# Side-chain replacements in a minibinder against a DUF721 domain-containing protein

The target was a DUF721 domain-containing protein from unclassified Acidobacteriota.

Target sequence: MERIDVTAPRAIVLALNRQPTTAGKVLFAWTLSAGAPLARAARASWHDGVLYLDPRTDTWRRELVRARPTLLGRLGGLLGPDAVRTIVITGTEDAR

Starting binder sequence: SDYYIVGVSKNGDIALVADDEALIVKDDGTMSFIPATEETVEKIKKEYPDYIEFDEEDENDKEIRKIIKEAIETVREALQ

Folding the sequences together gives this model.
């Protein structure tokens, strides 16, 4: 299993949701939501509700764009709807 | 014995323990692994007072033990 579904066990969800959102929690949830191959394929950072992804290649950029709705759903399941309100992928017209 | 723990520290750090391995996720995003021994697990329980421990032999906890272990493995593979 490379990724955790939005139906992740209550214990992990409760631990992530009981504390203030931090970059550590978001990057951890991103790694679980993306799975190891995709997580290695982009540098990730988080600021003020925005998850920034910097893909290593154009191929991975296209993969991230395609996966973005699913990733947002998974992140919302792990962290609640307000922690990551949007994903910005470097090299795309998705700002604003 | 084998340990299965999910914990959050006073500072918001996360500890995941599965079998003989623990993953520590700091609030700044730093992730590290330590062995889960009786000594290190006792330190985790003190530092992560809101921890939840799952019995390695309780069939009701089988799925969550698996998911904790898979989460640790996913992070390990992502950092390689």
């Amino acid at each position: 299993m490379e990724r955790i579904d939005v139906t992740a066990p209550r214990a992990i969800v409760l631990a992530l949701n009981r504390q203030p959102t931090t970059a550590g929690k978001v990057l951890f949830a991103w790694t679980l939501s993306a799975g190891a191959p995709l997580a290695r394929a982009a540098r990730a950072s988080w600021h003020d509700g925005v998850l920034y992804l910097d893909p290593r290649t154009d191929t991975w950029r296209r993969e991230l764009v395609r996966a973005r709705p699913t990733l947002l759903g998974r992140l919302g399941g792990l962290l609640g709807p307000d922690a990551v309100r949007t994903i910005v992928i470097t090299g795309t017209e998705d700002a604003r | 014995s084998d340990y299965y723990i999910v914990g959050v520290s006073k500072n918001g750090d996360i500890a995941l323990v599965a079998d003989d391995e623990a993953l520590i996720v700091k609030d700044d995003g730093t992730m590290s692994f330590i062995p889960a021994t009786e000594e290190t697990v006792e330190k985790i329980k003190k530092e992560y007072p809101d921890y939840i421990e799952f019995d390695e032999e309780d069939e009701n906890d089988k799925e969550i033990r698996k998911i904790i272990k898979e989460a640790i493995e996913t992070v390990r593979e992502a950092l390689q």

Every structure and outcome described here was computed, and none rests on a binding experiment.

## Trial 1: I67F

The predicted effect of I67F was negative. In the starting design, which served as the parent sequence, this isoleucine in the binder's second helix rested against target P9. With phenylalanine there, the model could not place the binder reliably. The rigid ring may have fitted these surroundings poorly, but no dependable contacts were available to confirm it.

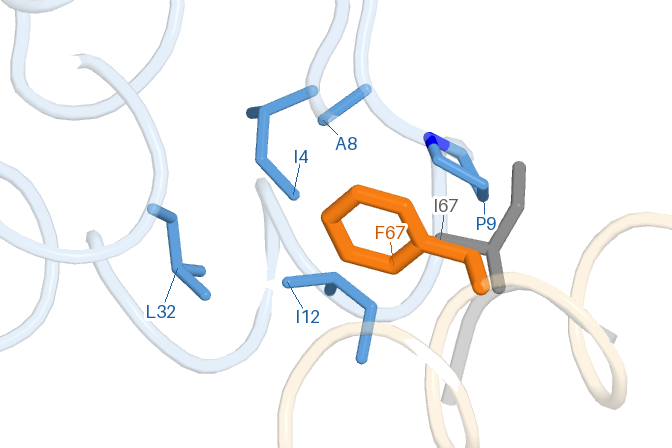
The I67F replacement, with the old side chain in gray, the new one in orange and target I4, A8, P9, I12 and L32 in blue. The close-ups each come from a single predicted structure, whose polar contacts are dashed; the description keeps to bonds found in a majority of the models.

## Trial 2: E63I

By the model, E63I left the design about as likely to bind as before. Neither glutamate nor isoleucine at this position in the second helix made a persistent contact with the target, which probably explains why trading a charge for a hydrophobic group mattered so little. The parent sequence was retained.

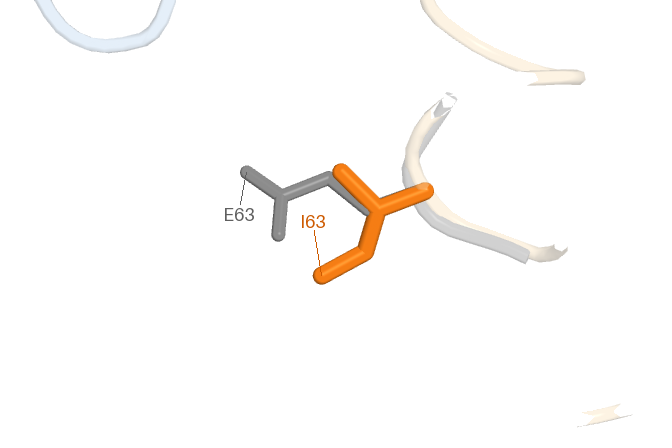
The E63I replacement, with no target residue near enough to be drawn.

## Trial 3: M31W

M31W had a strongly negative predicted effect. The methionine, on the binder's fourth strand, had lain against the helical target residues L27 and F28, whereas the tryptophan variant had no trustworthy bound arrangement. Methionine can bend to follow a hydrophobic surface, and a broad, stiff indole plausibly could not occupy the same space.

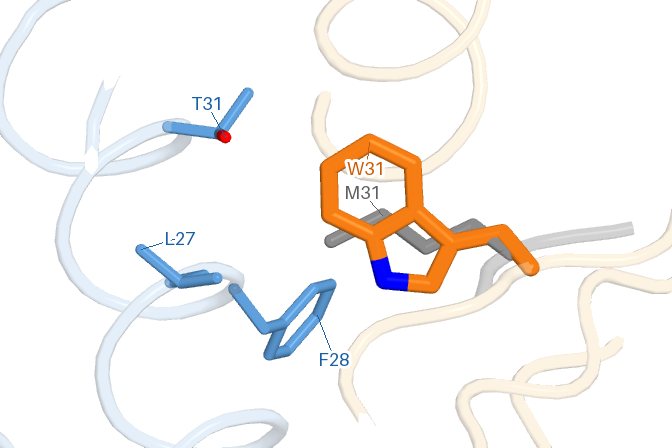
The M31W replacement beside target L27, F28 and T31.

## Trial 4: L23I

With L23I, the design was less likely to bind, by the model. The leucine on the third strand only grazed target F28, yet its isomer left the binder's placement uncertain. So light a contact does not readily explain the loss, although moving the branch closer to the backbone may have disturbed nearby packing.

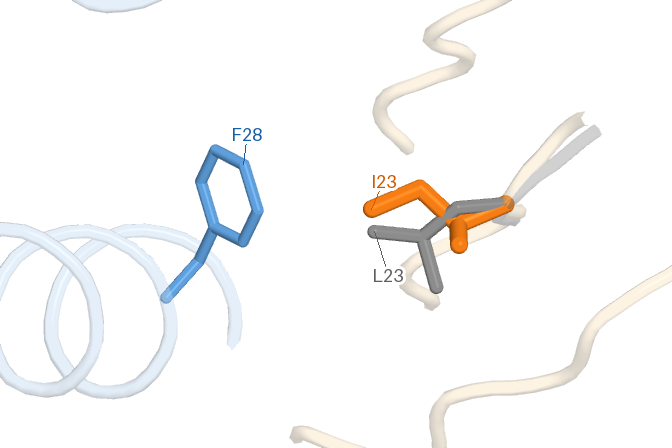
The L23I replacement beside target F28.

## Trial 5: E70N

For E70N, in the second helix, the predicted effect was negative. The glutamate had no lasting contact with the target, and the shorter, neutral asparagine gave a complex that could not be modelled with confidence. The contacts offered no explanation.

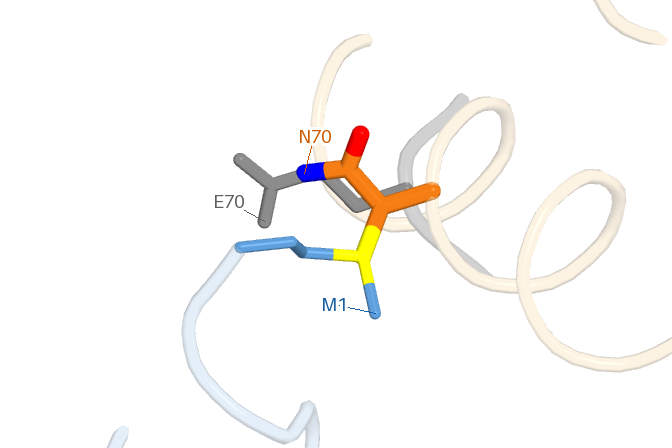
The E70N replacement with target M1.

## Trial 6: I67F+A78V

Combining I67F and A78V made binding less likely, by the model. In the parent sequence, these residues of the second helix met target P9 and A36, respectively. Once both were enlarged, no reliable binding geometry emerged. Because I67F had already been unfavorable alone, this trial could not establish what the valine contributed.

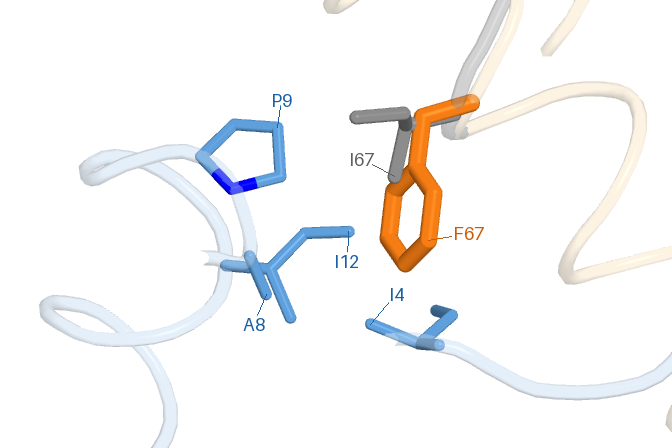
The I67F replacement, with the variant laid onto the earlier design's pose, near target I4, A8, P9 and I12.

## Trial 7: I64V

The predicted effect of I64V was strongly positive. Isoleucine at this site in the second helix had touched target P9 and A11, while valine settled against target A8. Valine keeps the branched, hydrophobic character with one carbon fewer, which may have let the helix sit more comfortably against this target loop. The variant became the parent sequence.

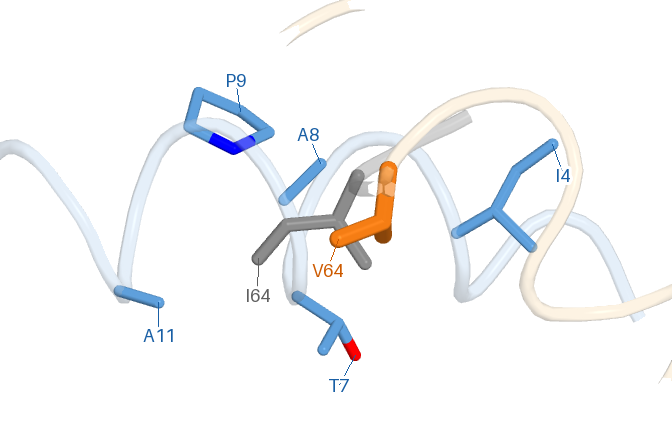
The I64V replacement among target I4, T7, A8, P9 and A11.

## Trial 8: A78V

Made alone on the new parent sequence, A78V left the design far less likely to bind, by the model. The alanine, near the end of the second helix, had sat against target A36, but valine contacted target R40 instead.

Changes also appeared farther away. Binder I14 and A71 gained contact with target F28 while binder M31 lost it, binder T74 parted from target L32, and a backbone hydrogen bond between binder D27 and target A23 disappeared. This pattern suggested that extra bulk at a close approach between helices had shifted the whole binder.

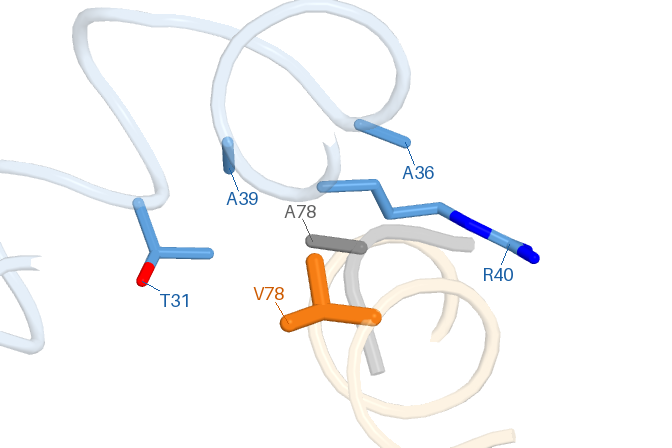
The A78V replacement near target T31, A36, A39 and R40.

## Trial 9: F54Y

F54Y carried a negative predicted effect. The phenylalanine on the fifth strand had leaned on target A11, which tyrosine scarcely reached. A hydroxyl is costly to bury without a hydrogen-bonding partner, so the ring may have moved away from this small nonpolar patch.

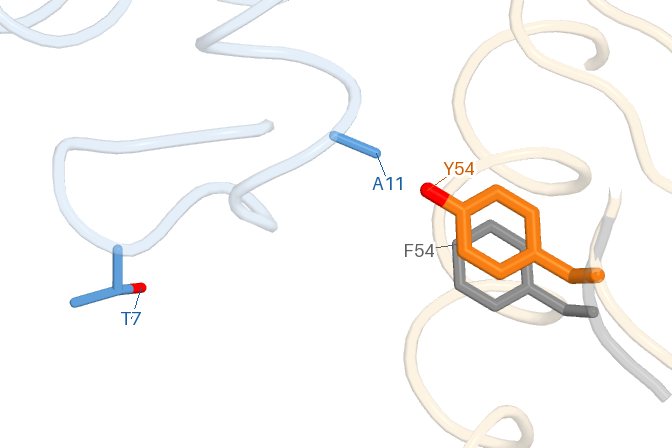
The F54Y replacement beside target T7 and A11.

## Trial 10: V25Q

Binding became far less likely with V25Q, by the model. The valine on the third strand had fitted against target G24 and F28, and the glutamine variant could not be positioned with any certainty. Valine suits both a strand and the shallow surface beside a glycine. Glutamine was probably too long and too polar for that space.

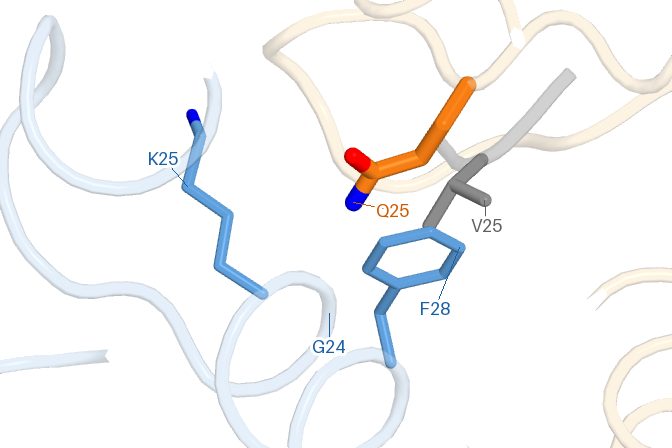
The V25Q replacement near target G24, K25 and F28.

## Trial 11: A78I

The predicted effect of A78I was strongly negative. The alanine's contact with target A36 gave way to a complex with no dependable geometry. Together with the valine result, this implied that the end of the binder's helix had little room for a larger, β-branched side chain. Alanine's greater preference for helices may also have contributed.

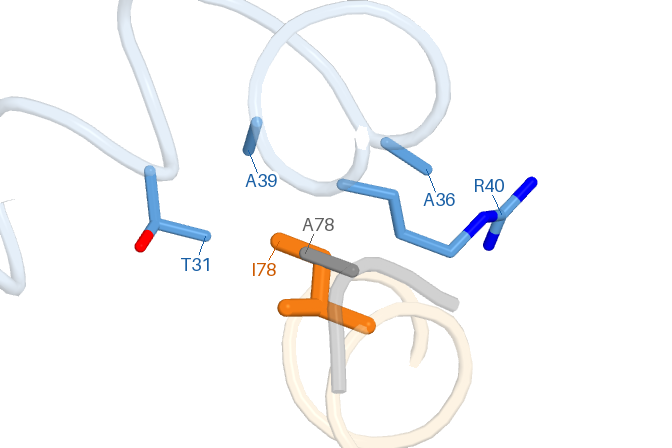
The A78I replacement near target T31, A36, A39 and R40.

## Trial 12: L16W

By the model, L16W made the design much less likely to bind. Leucine on the second strand had contacted target F28. Tryptophan kept that contact and reached target I12, while binder V6 came against target A15. These gains did not account for the outcome, though the large ring may have won them at the cost of crowding.

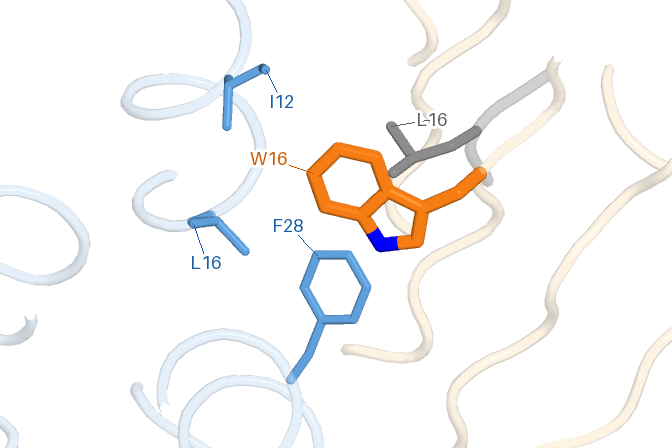
The L16W replacement among target I12, L16 and F28.

## Trial 13: V6W

V6W produced a large negative predicted effect. Valine on the first strand had only brushed target A11, I12 and A15, whereas tryptophan pressed against target I12, A15, L16 and F28. Meanwhile, binder I14 exchanged target K25 for F28, and binder T74 and A78 lost target L32 and A36, respectively. The indole may have acted as a wedge, filling space locally while lifting the end of the second helix.

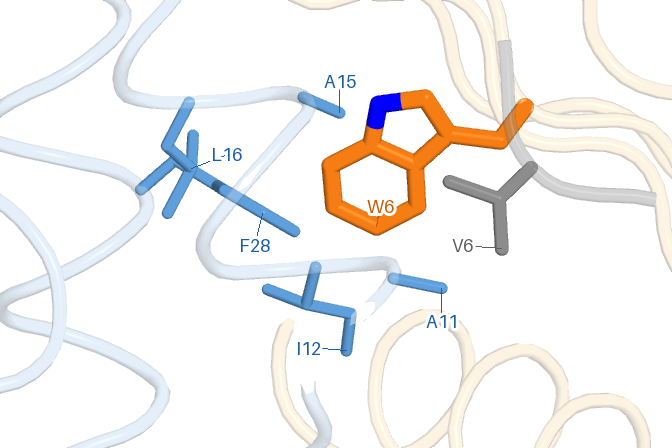
The V6W replacement among target A11, I12, A15, L16 and F28.

## Trial 14: V6I+E70S

Together, V6I and E70S had a positive predicted effect. Isoleucine turned the valine's glancing approach to target A11 into a firm contact, while serine, like the glutamate before it, formed no stable contact with the target. A modest enlargement at binder position 6 may have filled a gap too small for tryptophan. Neither replacement was tested alone, however, so the gain could not be assigned to either. Both joined I64V in the parent sequence.

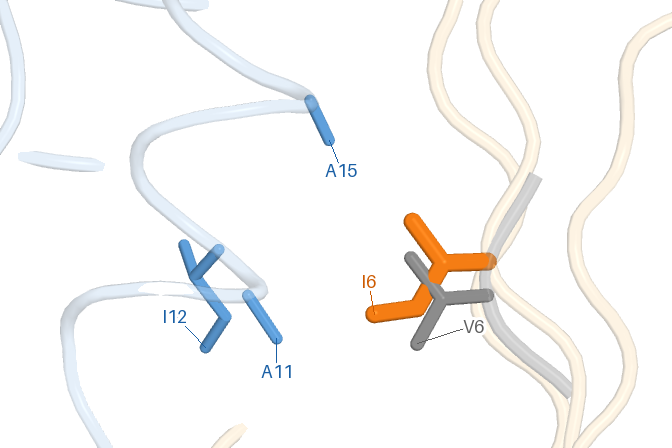
The V6I replacement beside target A11, I12 and A15.

## Trial 15: I67Y

The design carrying I67Y was more likely to bind, by the model. In this parent sequence, binder I67 lay against target A8 and I12. Tyrosine kept both and extended to target I4, P9 and L32, spanning nonpolar residues of the target's loop and helices. Binder I6 moved from target A11 to A15, and binder V8 gained a backbone hydrogen bond to target R18.

The broader coverage plausibly helped, but an aromatic ring was not sufficient in itself, since phenylalanine had been unfavorable here in the starting design. Either the hydroxyl mattered or the intervening replacements, perhaps I64V one helical turn away, had made room for a ring. The trials did not separate these possibilities. I67Y was carried forward.

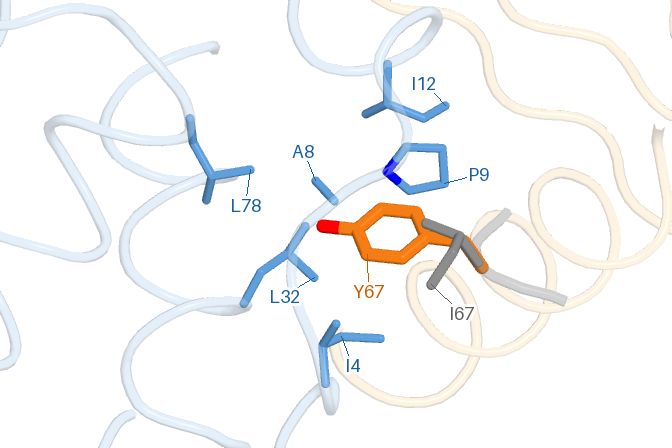
The I67Y replacement among target I4, A8, P9, I12, L32 and L78.

## Trial 16: V8L+K10F

For V8L+K10F, the predicted effect was strongly negative. Leucine on the first strand kept the valine's contact with target A15 and added target Q19, but the backbone hydrogen bond to target R18 was lost. In the adjoining binder loop, lysine had skimmed target Q19 and P20, and phenylalanine merely skimmed Q19. Binder V64 gained contact with target I12, while binder D27 lost its backbone hydrogen bond with target A23.

The lost hydrogen bonds and a hydrophobic ring with little to cover could both have been costly, although the effects of the two replacements could not be separated. Neither was kept.

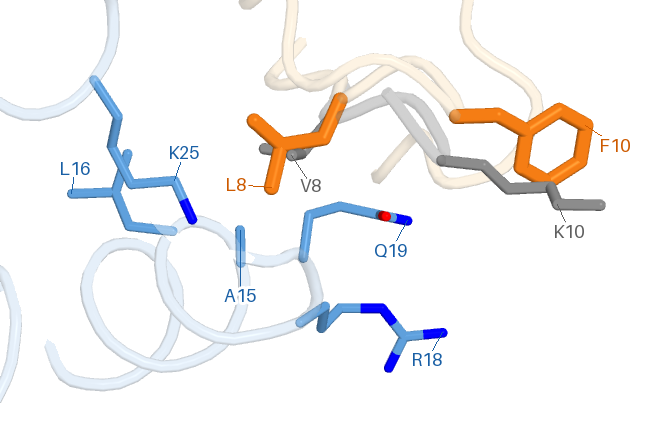
The V8L+K10F replacements near target A15, L16, R18, Q19 and K25.

## The final design: V6I+I64V+Y67 from I67Y+E70S

The best design overall was that of trial 15, carrying V6I+I64V+I67Y+E70S. By the model, it was far more likely to bind than the starting design, and its interface was predicted with confidence.

Final binder sequence: SDYYIIGVSKNGDIALVADDEALIVKDDGTMSFIPATEETVEKIKKEYPDYIEFDEEDENDKEVRKYIKSAIETVREALQ

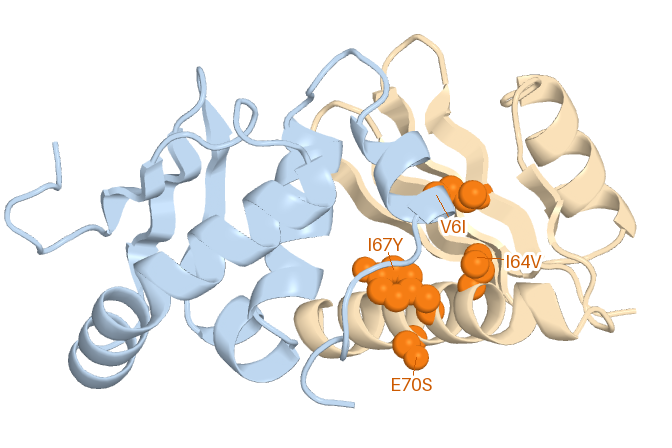
The whole final complex, with the target in pale blue, the binder in pale orange and the side chains that differ from the start as orange spheres.

## What the predictions favored against this target

The predictions favored a closely fitted, mostly hydrophobic surface centred on target F28, which was surrounded by binder I14, L16, L23, V25, M31 and V75. Moderately sized nonpolar side chains suited this patch. Tryptophan at binder position 16 or 31, glutamine at 25 and even isoleucine at 23 were disfavored.

Toward the target's N-terminus, the preferred binder had a compact valine at 64 beside a broad tyrosine at 67, with phenylalanine rather than tyrosine at 54 against target A11. Binder position 6, which ended against target I12 and A15, accepted isoleucine alongside E70S, but not tryptophan. Farther along the second helix, binder A71 and T74 covered target L32, and position 78 favored alanine over valine or isoleucine opposite target A36.

Polar contacts completed the modelled interface: backbone hydrogen bonds linked binder D27 to target A23 and G24, binder V8 to target R18 and binder E77 to target R40, and binder D50 formed a salt bridge with target R18. Their individual contributions were not isolated. Overall, the predictions favored preserving this arrangement and avoiding bulk that gained contacts at one site while displacing them at another.